# A nanobody against a Bacteroidota GIY-YIG nuclease family protein

The target, a GIY-YIG nuclease family protein from Bacteroidota, possibly one domain of it: MEYKVYILWSALLEKYYVGSTQNLEDRFYRHNAGHEKFTSTGKPWVLVWNAVFRTRAEAVQLENKIKKRGIRRYLQDNGISFGK

The starting binder, a 125-residue nanobody: QVQLQESGGGLVQAGGSLRLSCAASGRTSSIYFMGWFRKAPGKEREFVAAIIWSGGSIYYADSVKGRFAFSRDNAKNTVYLQMNSLKPEDTAVYYCVAYADTTLTPRQNAVYDYWGQGTQVTVSS

The predicted pose of the binder on its target:
């Protein structure tokens, strides 16, 4: 059983979003179809990073860490150059 | 890994039309987003239009909706921006962008953005 933490980028708003899920493909579709209230105004969303974990607890802990650190700063900490 | 070549910019009178092209080469199989941004002097860069490969949906900024038409040629890894009813406020450098998926480790994926050199569009009144 796998849990994913993922980071999205809104090309329109130039803003990041972080979440976790067991079905990333379905969740990504829902964000871009406007079926998620929090992200519906920022279409199109681009998946810019994801990582896989064994447990829900690990995924939620990382999601919270990323939110506290700041998503762009977290990506920089991990050597991910995205979004000039 | 990915190179983008833009073309089609130039000088045009208000009300006129231009068609921008962007051809992708290199490791293009991992591209899942292509689009256009623009940057005018004294303004922040802004989104213009894009397509996401999955689902094939095309998105436009409100300021260009109804005037610009985005299209894609899958066989050539090329996208186009047909710009009609051009206004002086459309004057900008237009950048093609592509987002490509990369495996960092067996358990991590990241996306890199690739940008063209930009093509100048100037709309005279």
């Amino acid at each position: 059983m796998e849990y994913k933490v993922y980071i999205l980028w809104s090309a329109l708003l130039e803003k990041y979003y972080v979440g976790s899920t067991q079905n990333l493909e379905d969740r990504f579709y829902r964000h871009n179809a406007g079926h998620e209230k929090f992200t519906s105004t920022g279409k199109p969303w681009v998946l810019v990073w994801n990582a896989v974990f064994r447990t829900r607890a690990e995924a939620v802990q990382l999601e919270n860490k990323i939110k506290k650190r700041g998503i762009r700063r977290y990506l920089q900490d991990n050597g991910i150059s995205f979004g000039k | 890994q990915v190179q983008l070549q833009e073309s089609g910019g130039g000088l045009v009178q208000a009300g006129g039309s231009l068609r921008l092209s962007c051809a992708a080469s290199g490791r293009t199989s991992s591209i899942y987003f292509m689009g256009w941004f623009r940057k005018a002097p004294g303004k922040e860069r802004e989104f213009v239009a894009a397509i996401i490969w999955s689902g094939g949906s095309i998105y436009y900024a409100d300021s260009v909706k109804g005037r610009f038409a985005f299209s894609r040629d899958n066989a050539k890894n090329t996208v186009y921006l047909q710009m009609n009813s051009l206004k002086p406020e459309d004057t900008a450098v237009y950048y093609c962008v592509a987002y490509a998926d990369t495996t960092l480790t067996p358990r991590q994926n990241a996306v890199y953005d690739y940008w063209g050199q930009g093509t100048q569009v100037t709309v005279s009144s």

The site centred on a target strand running from Trp45 to Phe53, along which the binder's CDR3 lay, joined by backbone hydrogen bonds. CDR2 met the target's Lys43 and Pro44, while the binder's framework covered Ala11, Leu12 and Glu14. The target's C-terminal tail, Ile80 to Lys84, lay against CDR3 and the framework.

All structures and effects on binding described here were computed, not measured. Residues are numbered sequentially along each chain, without an antibody numbering scheme. Each trial made one binder mutation in the best design so far and was compared with that design.

## The three CDR loops

The first trial, I52Q in CDR2, was predicted to stabilize binding. Ile52 had rested on the target's Pro44, whereas Gln52 only grazed Phe28 and Asn32 in a target helix. Meanwhile the binder's Tyr32 gained packing against the target's Phe28 and Leu47, so the benefit may have come from CDR1 settling differently. The mutation was kept.

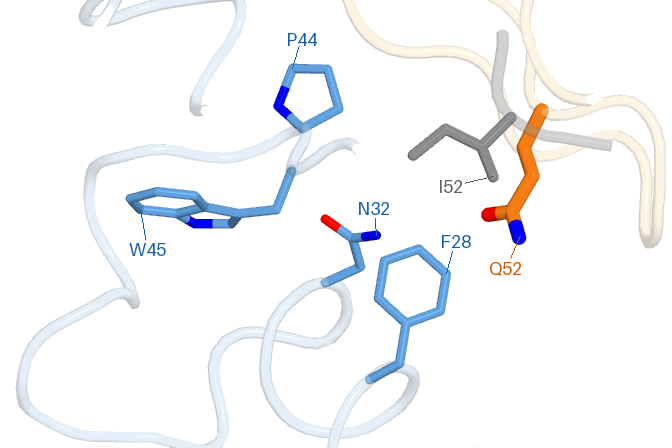
I52Q beside the target's Phe28, Asn32, Pro44 and Trp45, with the old side chain gray, the new one orange and target residues blue. In every panel, a dashed line is a polar contact in that particular model; the discussion ignores those that don't recur across predictions.

With Y99S in CDR3, predicted binding suffered severely. Tyr99 had lain against the target's Trp9, Val46 and Phe82, and the serine variant could not be placed reliably on the target. Serine was probably too small and polar to cover this hydrophobic patch.

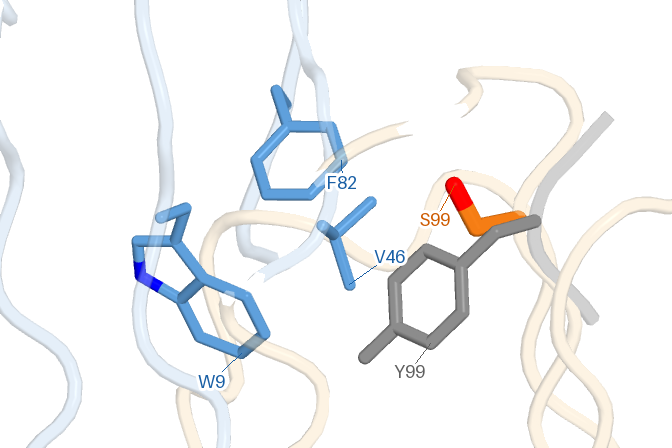
Y99S, laid onto the earlier design's pose, with the target's Trp9, Val46 and Phe82.

According to the model, N109D in CDR3 greatly decreased binding. Asn109 had formed a backbone hydrogen bond with the backbone of the target's Asn50, but Asp109 held no lasting contact. The binder's Leu104 also left the target's Ile80, and Gln108 left Ala51. Since the lost bond did not involve the side chain, the substitution may have acted by altering the loop's shape.

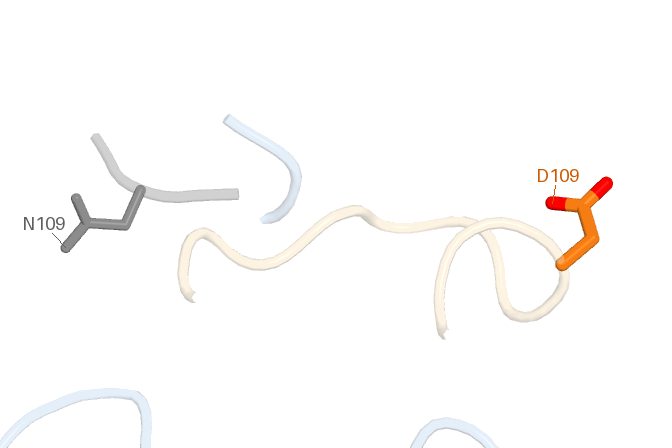
N109D, with the old binder laid onto the new pose and no target residue near enough to draw.

The computed effect of F33Y in CDR1 was strongly negative. Both rings packed against the target's Pro44, so the contacts did not explain the result. The added hydroxyl may have lacked room or a hydrogen-bonding partner.

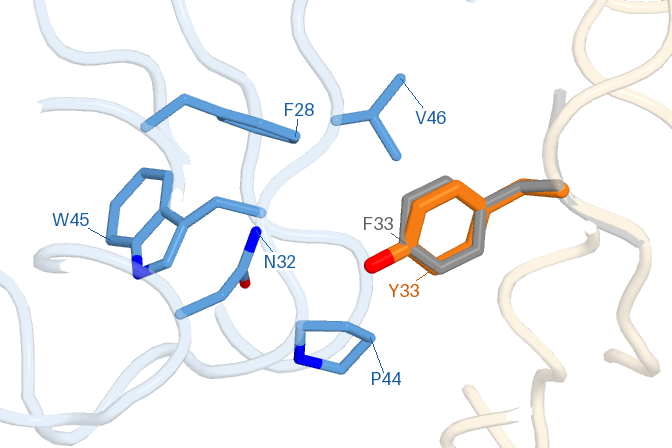
F33Y among the target's Phe28, Asn32, Pro44, Trp45 and Val46.

## Along the target strand

In the predictions, V111T in CDR3 appeared to boost binding. Val111 had packed on the target's Leu47 and Val48 and paired with the Val48 backbone. Thr111 preserved that pairing, packed on Val46, Val48 and Phe82, and added a hydrogen bond to the Leu47 backbone. Threonine has valine's branched shape but carries a hydroxyl, which plausibly suited a strand edge offering both nonpolar side chains and polar backbone groups. Although the binder's Tyr32 lost its packing on the target's Phe28 and Leu47, the mutation was carried forward.

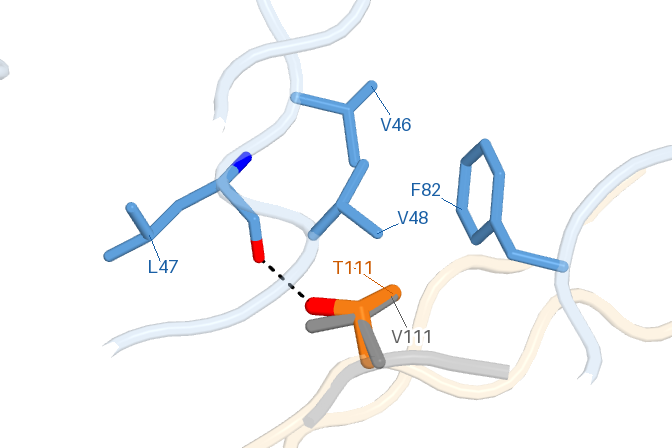
V111T against the target's Val46, Leu47, Val48 and Phe82.

Y32W in CDR1 was computed to be highly destabilizing for binding. Tyr32 had hydrogen-bonded to the backbone of the target's Leu47, whereas Trp32 packed on Phe28 and Leu47 without that bond. The salt bridge from the binder's Arg45 to the target's Glu14 disappeared, as did Thr111's contact with the target's Val46. A larger ring was apparently a poor exchange for a well-placed hydrogen bond.

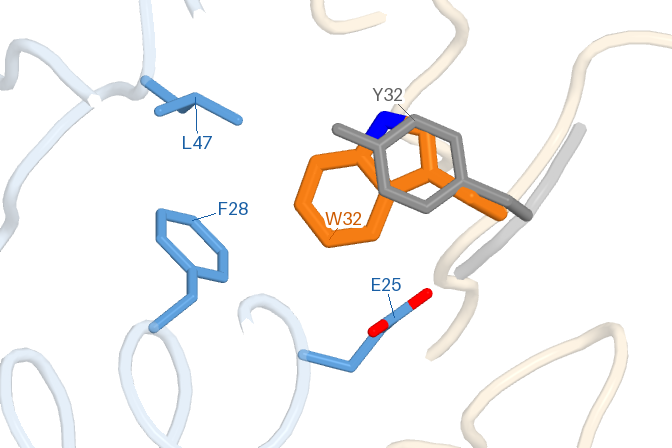
Y32W, with the old binder laid onto the new pose, near the target's Glu25, Phe28 and Leu47.

As for Q108G in CDR3, modelled binding fell sharply. Gln108 had hydrogen-bonded to the target's Trp49 and packed on Trp49 and Ala51, while glycine merely brushed Asn50 and Ala51. The binder's Tyr32 and Thr105 picked up contacts, but Arg107 lost its backbone pairing with the target's Val52, and Thr111 left Val46. Glycine probably both removed a useful side chain and loosened the paired segment.

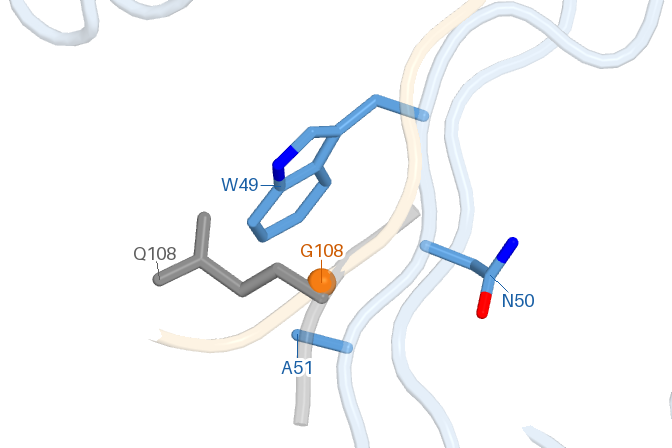
Q108G beside the target's Trp49, Asn50 and Ala51.

## Around the target's Pro44 and Ile80

The model indicated that Y59K in CDR2 greatly reduced binding. Like tyrosine, lysine packed on the target's Lys43 and Pro44. However, the binder's Phe33 and Phe47 both came off Pro44, and Phe37 came off the target's Trp9, despite new contacts from the binder's Tyr32, Tyr99 and Tyr112. The flat ring may have supported this cluster, and a positive charge beside the target's Lys43 may have added to the cost.

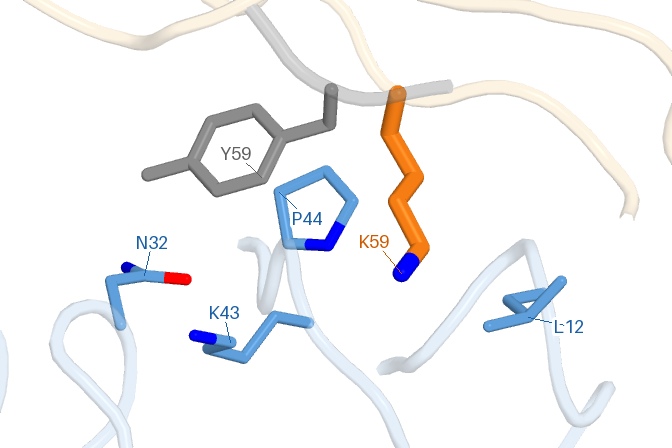
Y59K with the target's Leu12, Asn32, Lys43 and Pro44.

The predicted effect of L104D in CDR3 was heavily negative. Leu104 had packed on the target's Ile80, while Asp104 found no consistent partner. Contact with the target's Val46 also passed from the binder's Thr111 to Tyr32. A short, charged side chain was presumably ill suited to the nonpolar surface of Ile80.

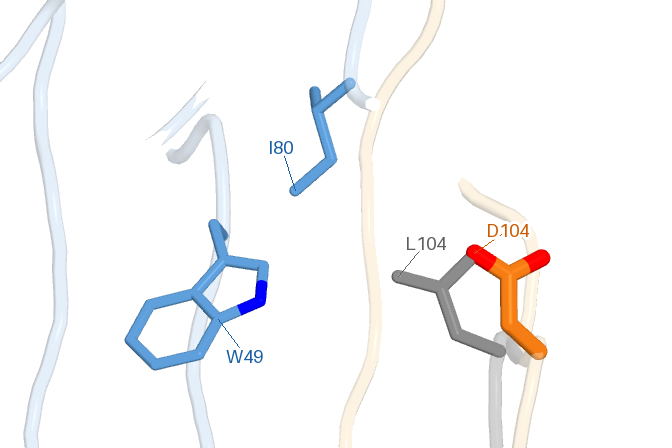
L104D near the target's Trp49 and Ile80.

A110V in CDR3 appeared to strengthen the modelled binding. Alanine and valine alike made only glancing contact with the target's Val48, Trp49 and Ile80, though the binder's Tyr32 regained its packing on the target's Phe28. The local contacts offered little explanation, but valine's preference for an extended backbone may have steadied the segment along the strand. The mutation joined I52Q and V111T.

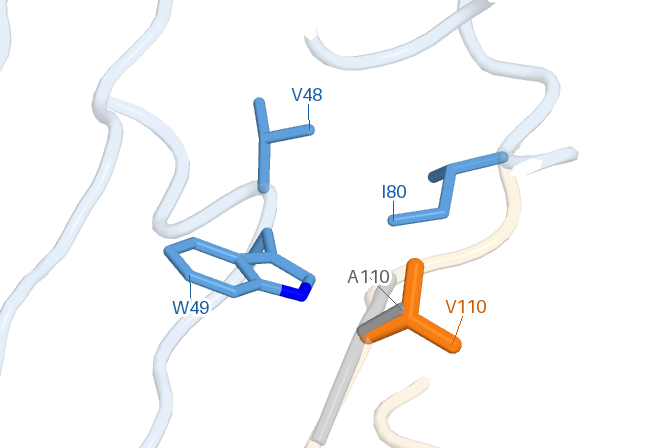
A110V facing the target's Val48, Trp49 and Ile80.

The computed verdict on F33M in CDR1 was that it stabilized binding. Met33 packed on the target's Pro44 as phenylalanine had. In addition, the binder's Gln52 now hydrogen-bonded to the target's Asn32, and Val110 packed on Trp49. Taken with F33Y, this suggested a confined position, where a slim, flexible, nonpolar side chain let its neighbours settle. F33M was retained too.

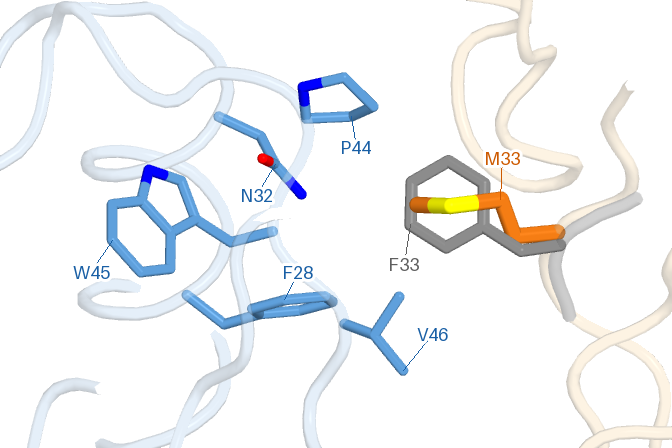
F33M among the target's Phe28, Asn32, Pro44, Trp45 and Val46.

## The target's tail and the adjoining strand

With D113R in CDR3, expected binding suffered badly. Asp113 had packed on the target's Phe82 and Gly83 and hydrogen-bonded to the Gly83 backbone. The arginine variant yielded no dependable bound arrangement. A carboxylate can accept a hydrogen bond from a backbone amide, which arginine's side chain cannot, and the reversed charge near the target's Lys84 may also have been unfavourable.

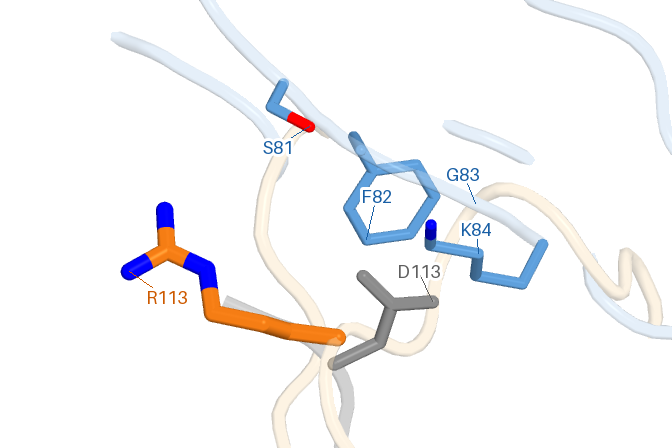
D113R, laid onto the earlier design's pose, with the target's Ser81, Phe82, Gly83 and Lys84.

According to the prediction, N109Y in CDR3 lowered binding drastically. The backbone pairing of Asn109 with the target's Asn50 was lost, Tyr109 made no persistent contact, and the binder shifted on the target. The binder's Tyr32, Met33 and Gln52 parted from the target's Phe28, Pro44 and Asn32, respectively. Since both a similarly sized acid and a bulky ring broke the pairing, asparagine probably helped to hold the loop's conformation.

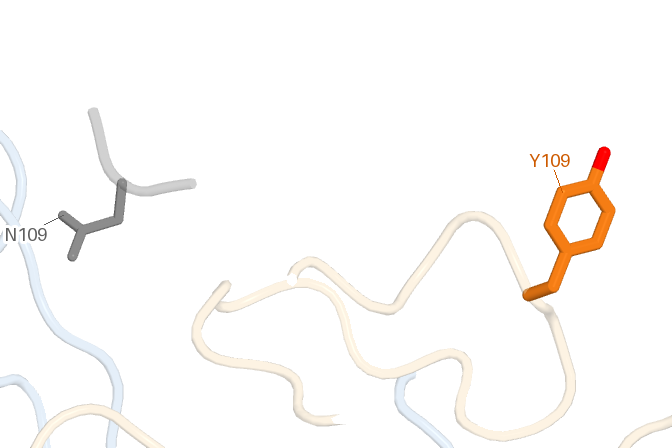
N109Y, with the old binder laid onto the new pose and no target residue within drawing range.

The modelled effect of D113Y in CDR3 was markedly negative. Tyr113 still packed on the target's Phe82 but gave up aspartate's packing and hydrogen bond at Gly83. The binder's framework loosened as well: Phe37 left the target's Trp9, Phe47 left Ala11, and Arg45 lost its salt bridge to Glu14. Both substitutions here pointed to a need for a short hydrogen-bond acceptor beside the tail.

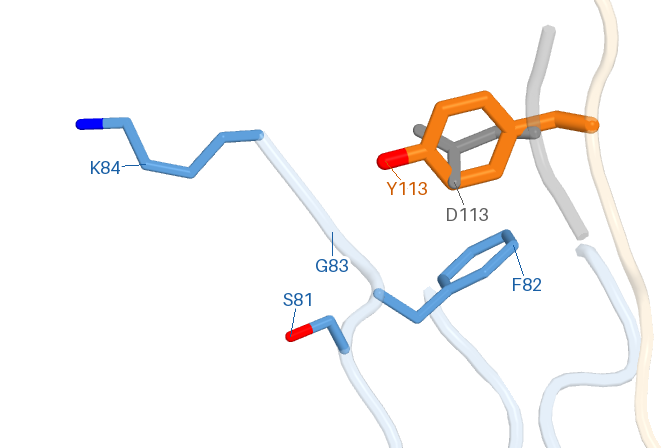
D113Y beside the target's Ser81, Phe82, Gly83 and Lys84.

In the calculations, Y32H in CDR1 appeared to compromise binding. Tyr32 had packed on the target's Phe28 and bonded to the Leu47 backbone, whereas His32 scarcely reached Val46 and Leu47. The binder's Tyr99 gained contact with the target's Trp9, but Gln52 lost its bond to Asn32, and Val110 and Thr111 lost packing on the strand. The predicted loss was smaller than with tryptophan, yet neither ring seemed able to reproduce tyrosine's hydrogen bond.

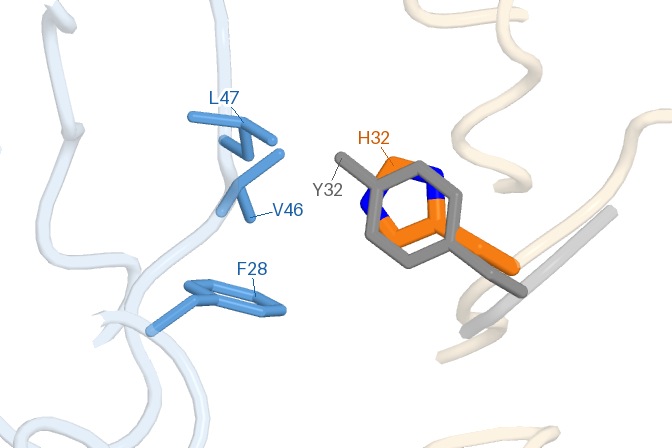
Y32H near the target's Phe28, Val46 and Leu47.

Y99Q in CDR3 was judged computationally to be severely destabilizing for binding. Tyr99 had been packing on the target's Val46 and Phe82, and with glutamine no trustworthy complex emerged. Greater length than serine evidently did not make up for the missing ring.

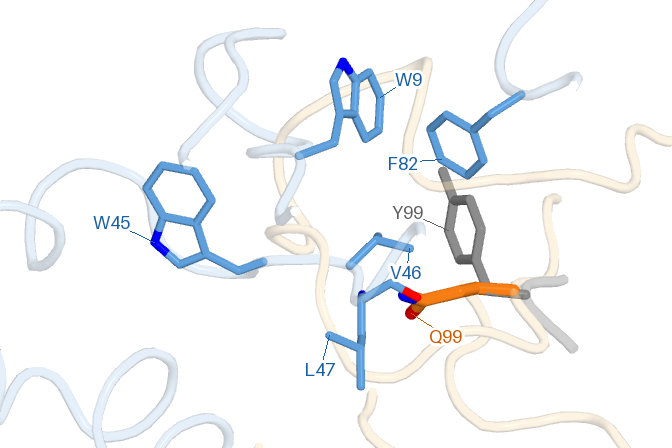
Y99Q, laid onto the earlier design's pose, with the target's Trp9, Val46 and Phe82 among the residues drawn.

In the case of Y99K, predicted binding also deteriorated steeply. Replacing the ring on the target's Val46 and Phe82 with lysine again left the binder's placement uncertain. Serine, glutamine and lysine all lack a broad nonpolar face, which this patch probably required.

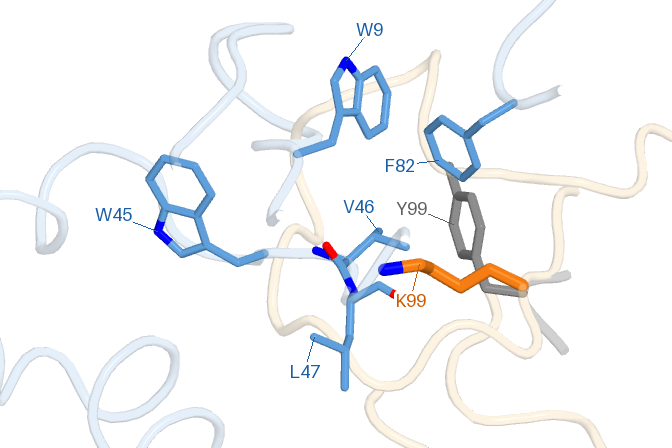
Y99K, laid onto the earlier design's pose, with the target's Trp9, Trp45, Val46, Leu47 and Phe82.

## CDR2 at the target's Asn32, Lys43 and Pro44

The model had Y59I decreasing binding by a wide margin. By this stage Tyr59 hydrogen-bonded to the backbone of the target's Asn32, besides packing on Lys43 and Pro44. Ile59 touched all three but made no such bond. The binder's Met33 moved from the target's Pro44 to Val46, Phe37 left Trp9, and the Arg45 salt bridge broke. New contacts from the binder's Gln52 to the target's Asn32 and from Ser54 to Glu25 apparently did not compensate, suggesting that nonpolar contact alone could not replace tyrosine.

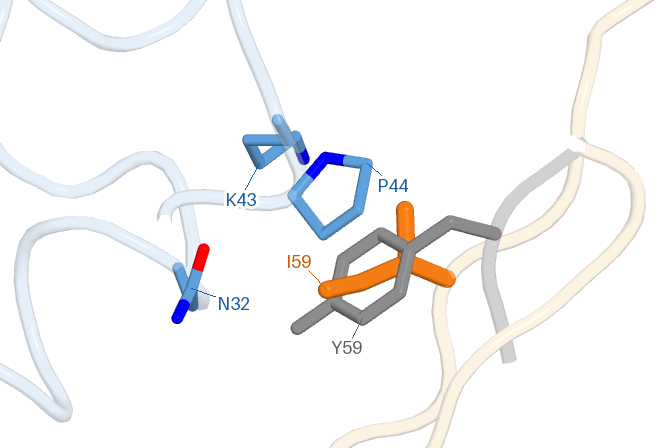
Y59I against the target's Asn32, Lys43 and Pro44.

The computed effect of Y59V was negative. Val59 kept tyrosine's packing on the target's Lys43 and Pro44 but lost the bond to the Asn32 backbone, and the binder's Gln52 went from hydrogen-bonding with that residue to simply packing on it. Valine cost less than isoleucine or lysine, perhaps because it disturbed the surrounding contacts less. All three lacked tyrosine's ring and hydroxyl.

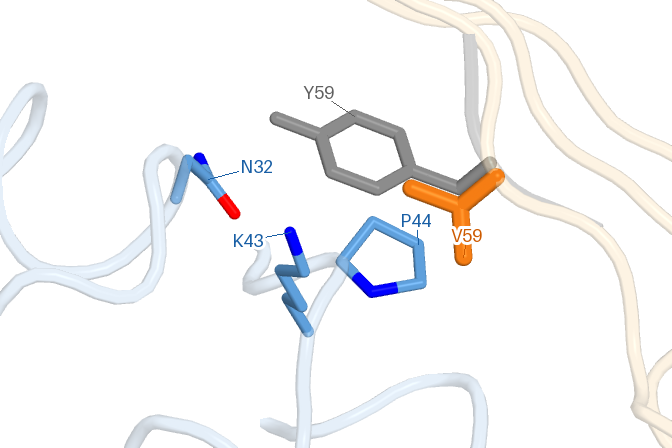
Y59V against the target's Asn32, Lys43 and Pro44.

## The interface as a whole

The best design overall carried F33M/I52Q/A110V/V111T. It was predicted to bind far better than the starting nanobody, and its interface was modelled with confidence.

Its sequence: QVQLQESGGGLVQAGGSLRLSCAASGRTSSIYMMGWFRKAPGKEREFVAAIQWSGGSIYYADSVKGRFAFSRDNAKNTVYLQMNSLKPEDTAVYYCVAYADTTLTPRQNVTYDYWGQGTQVTVSS

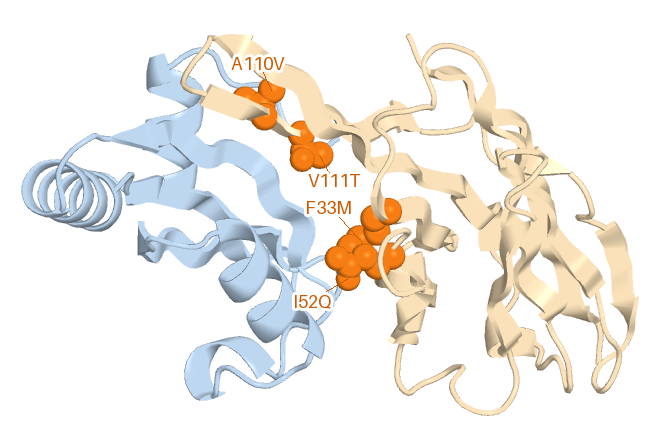
The final complex, with the target pale blue, the binder pale orange and the side chains that differ from the start as orange spheres.

The predictions favoured a CDR3 paired by its backbone with the target's Val48, Asn50 and Val52. Within that segment they preferred glutamine at 108 to bond with the target's Trp49, asparagine at 109, a small branched nonpolar residue at 110, and threonine at 111 to combine packing with a bond to the target's Leu47 backbone. Nearby, they favoured an aromatic ring at 99 over the target's Val46 and Phe82, leucine over aspartate at 104, and aspartate at 113 against the target's Gly83.

In CDR1 and CDR2, they favoured tyrosines at 32 and 59, which reached the backbone of the target's Leu47 and Asn32, along with a flexible nonpolar side chain at 33 and glutamine at 52. The framework's Phe37, Arg45, Phe47 and Trp115 completed the interface but were never varied.

The changes the predictions disfavoured were glycine at 108, aspartate or tyrosine at 109, nonaromatic polar or charged residues at 99, long or bulky residues at 113, an added hydroxyl on the ring at 33, and every tested replacement of the tyrosines at 32 and 59.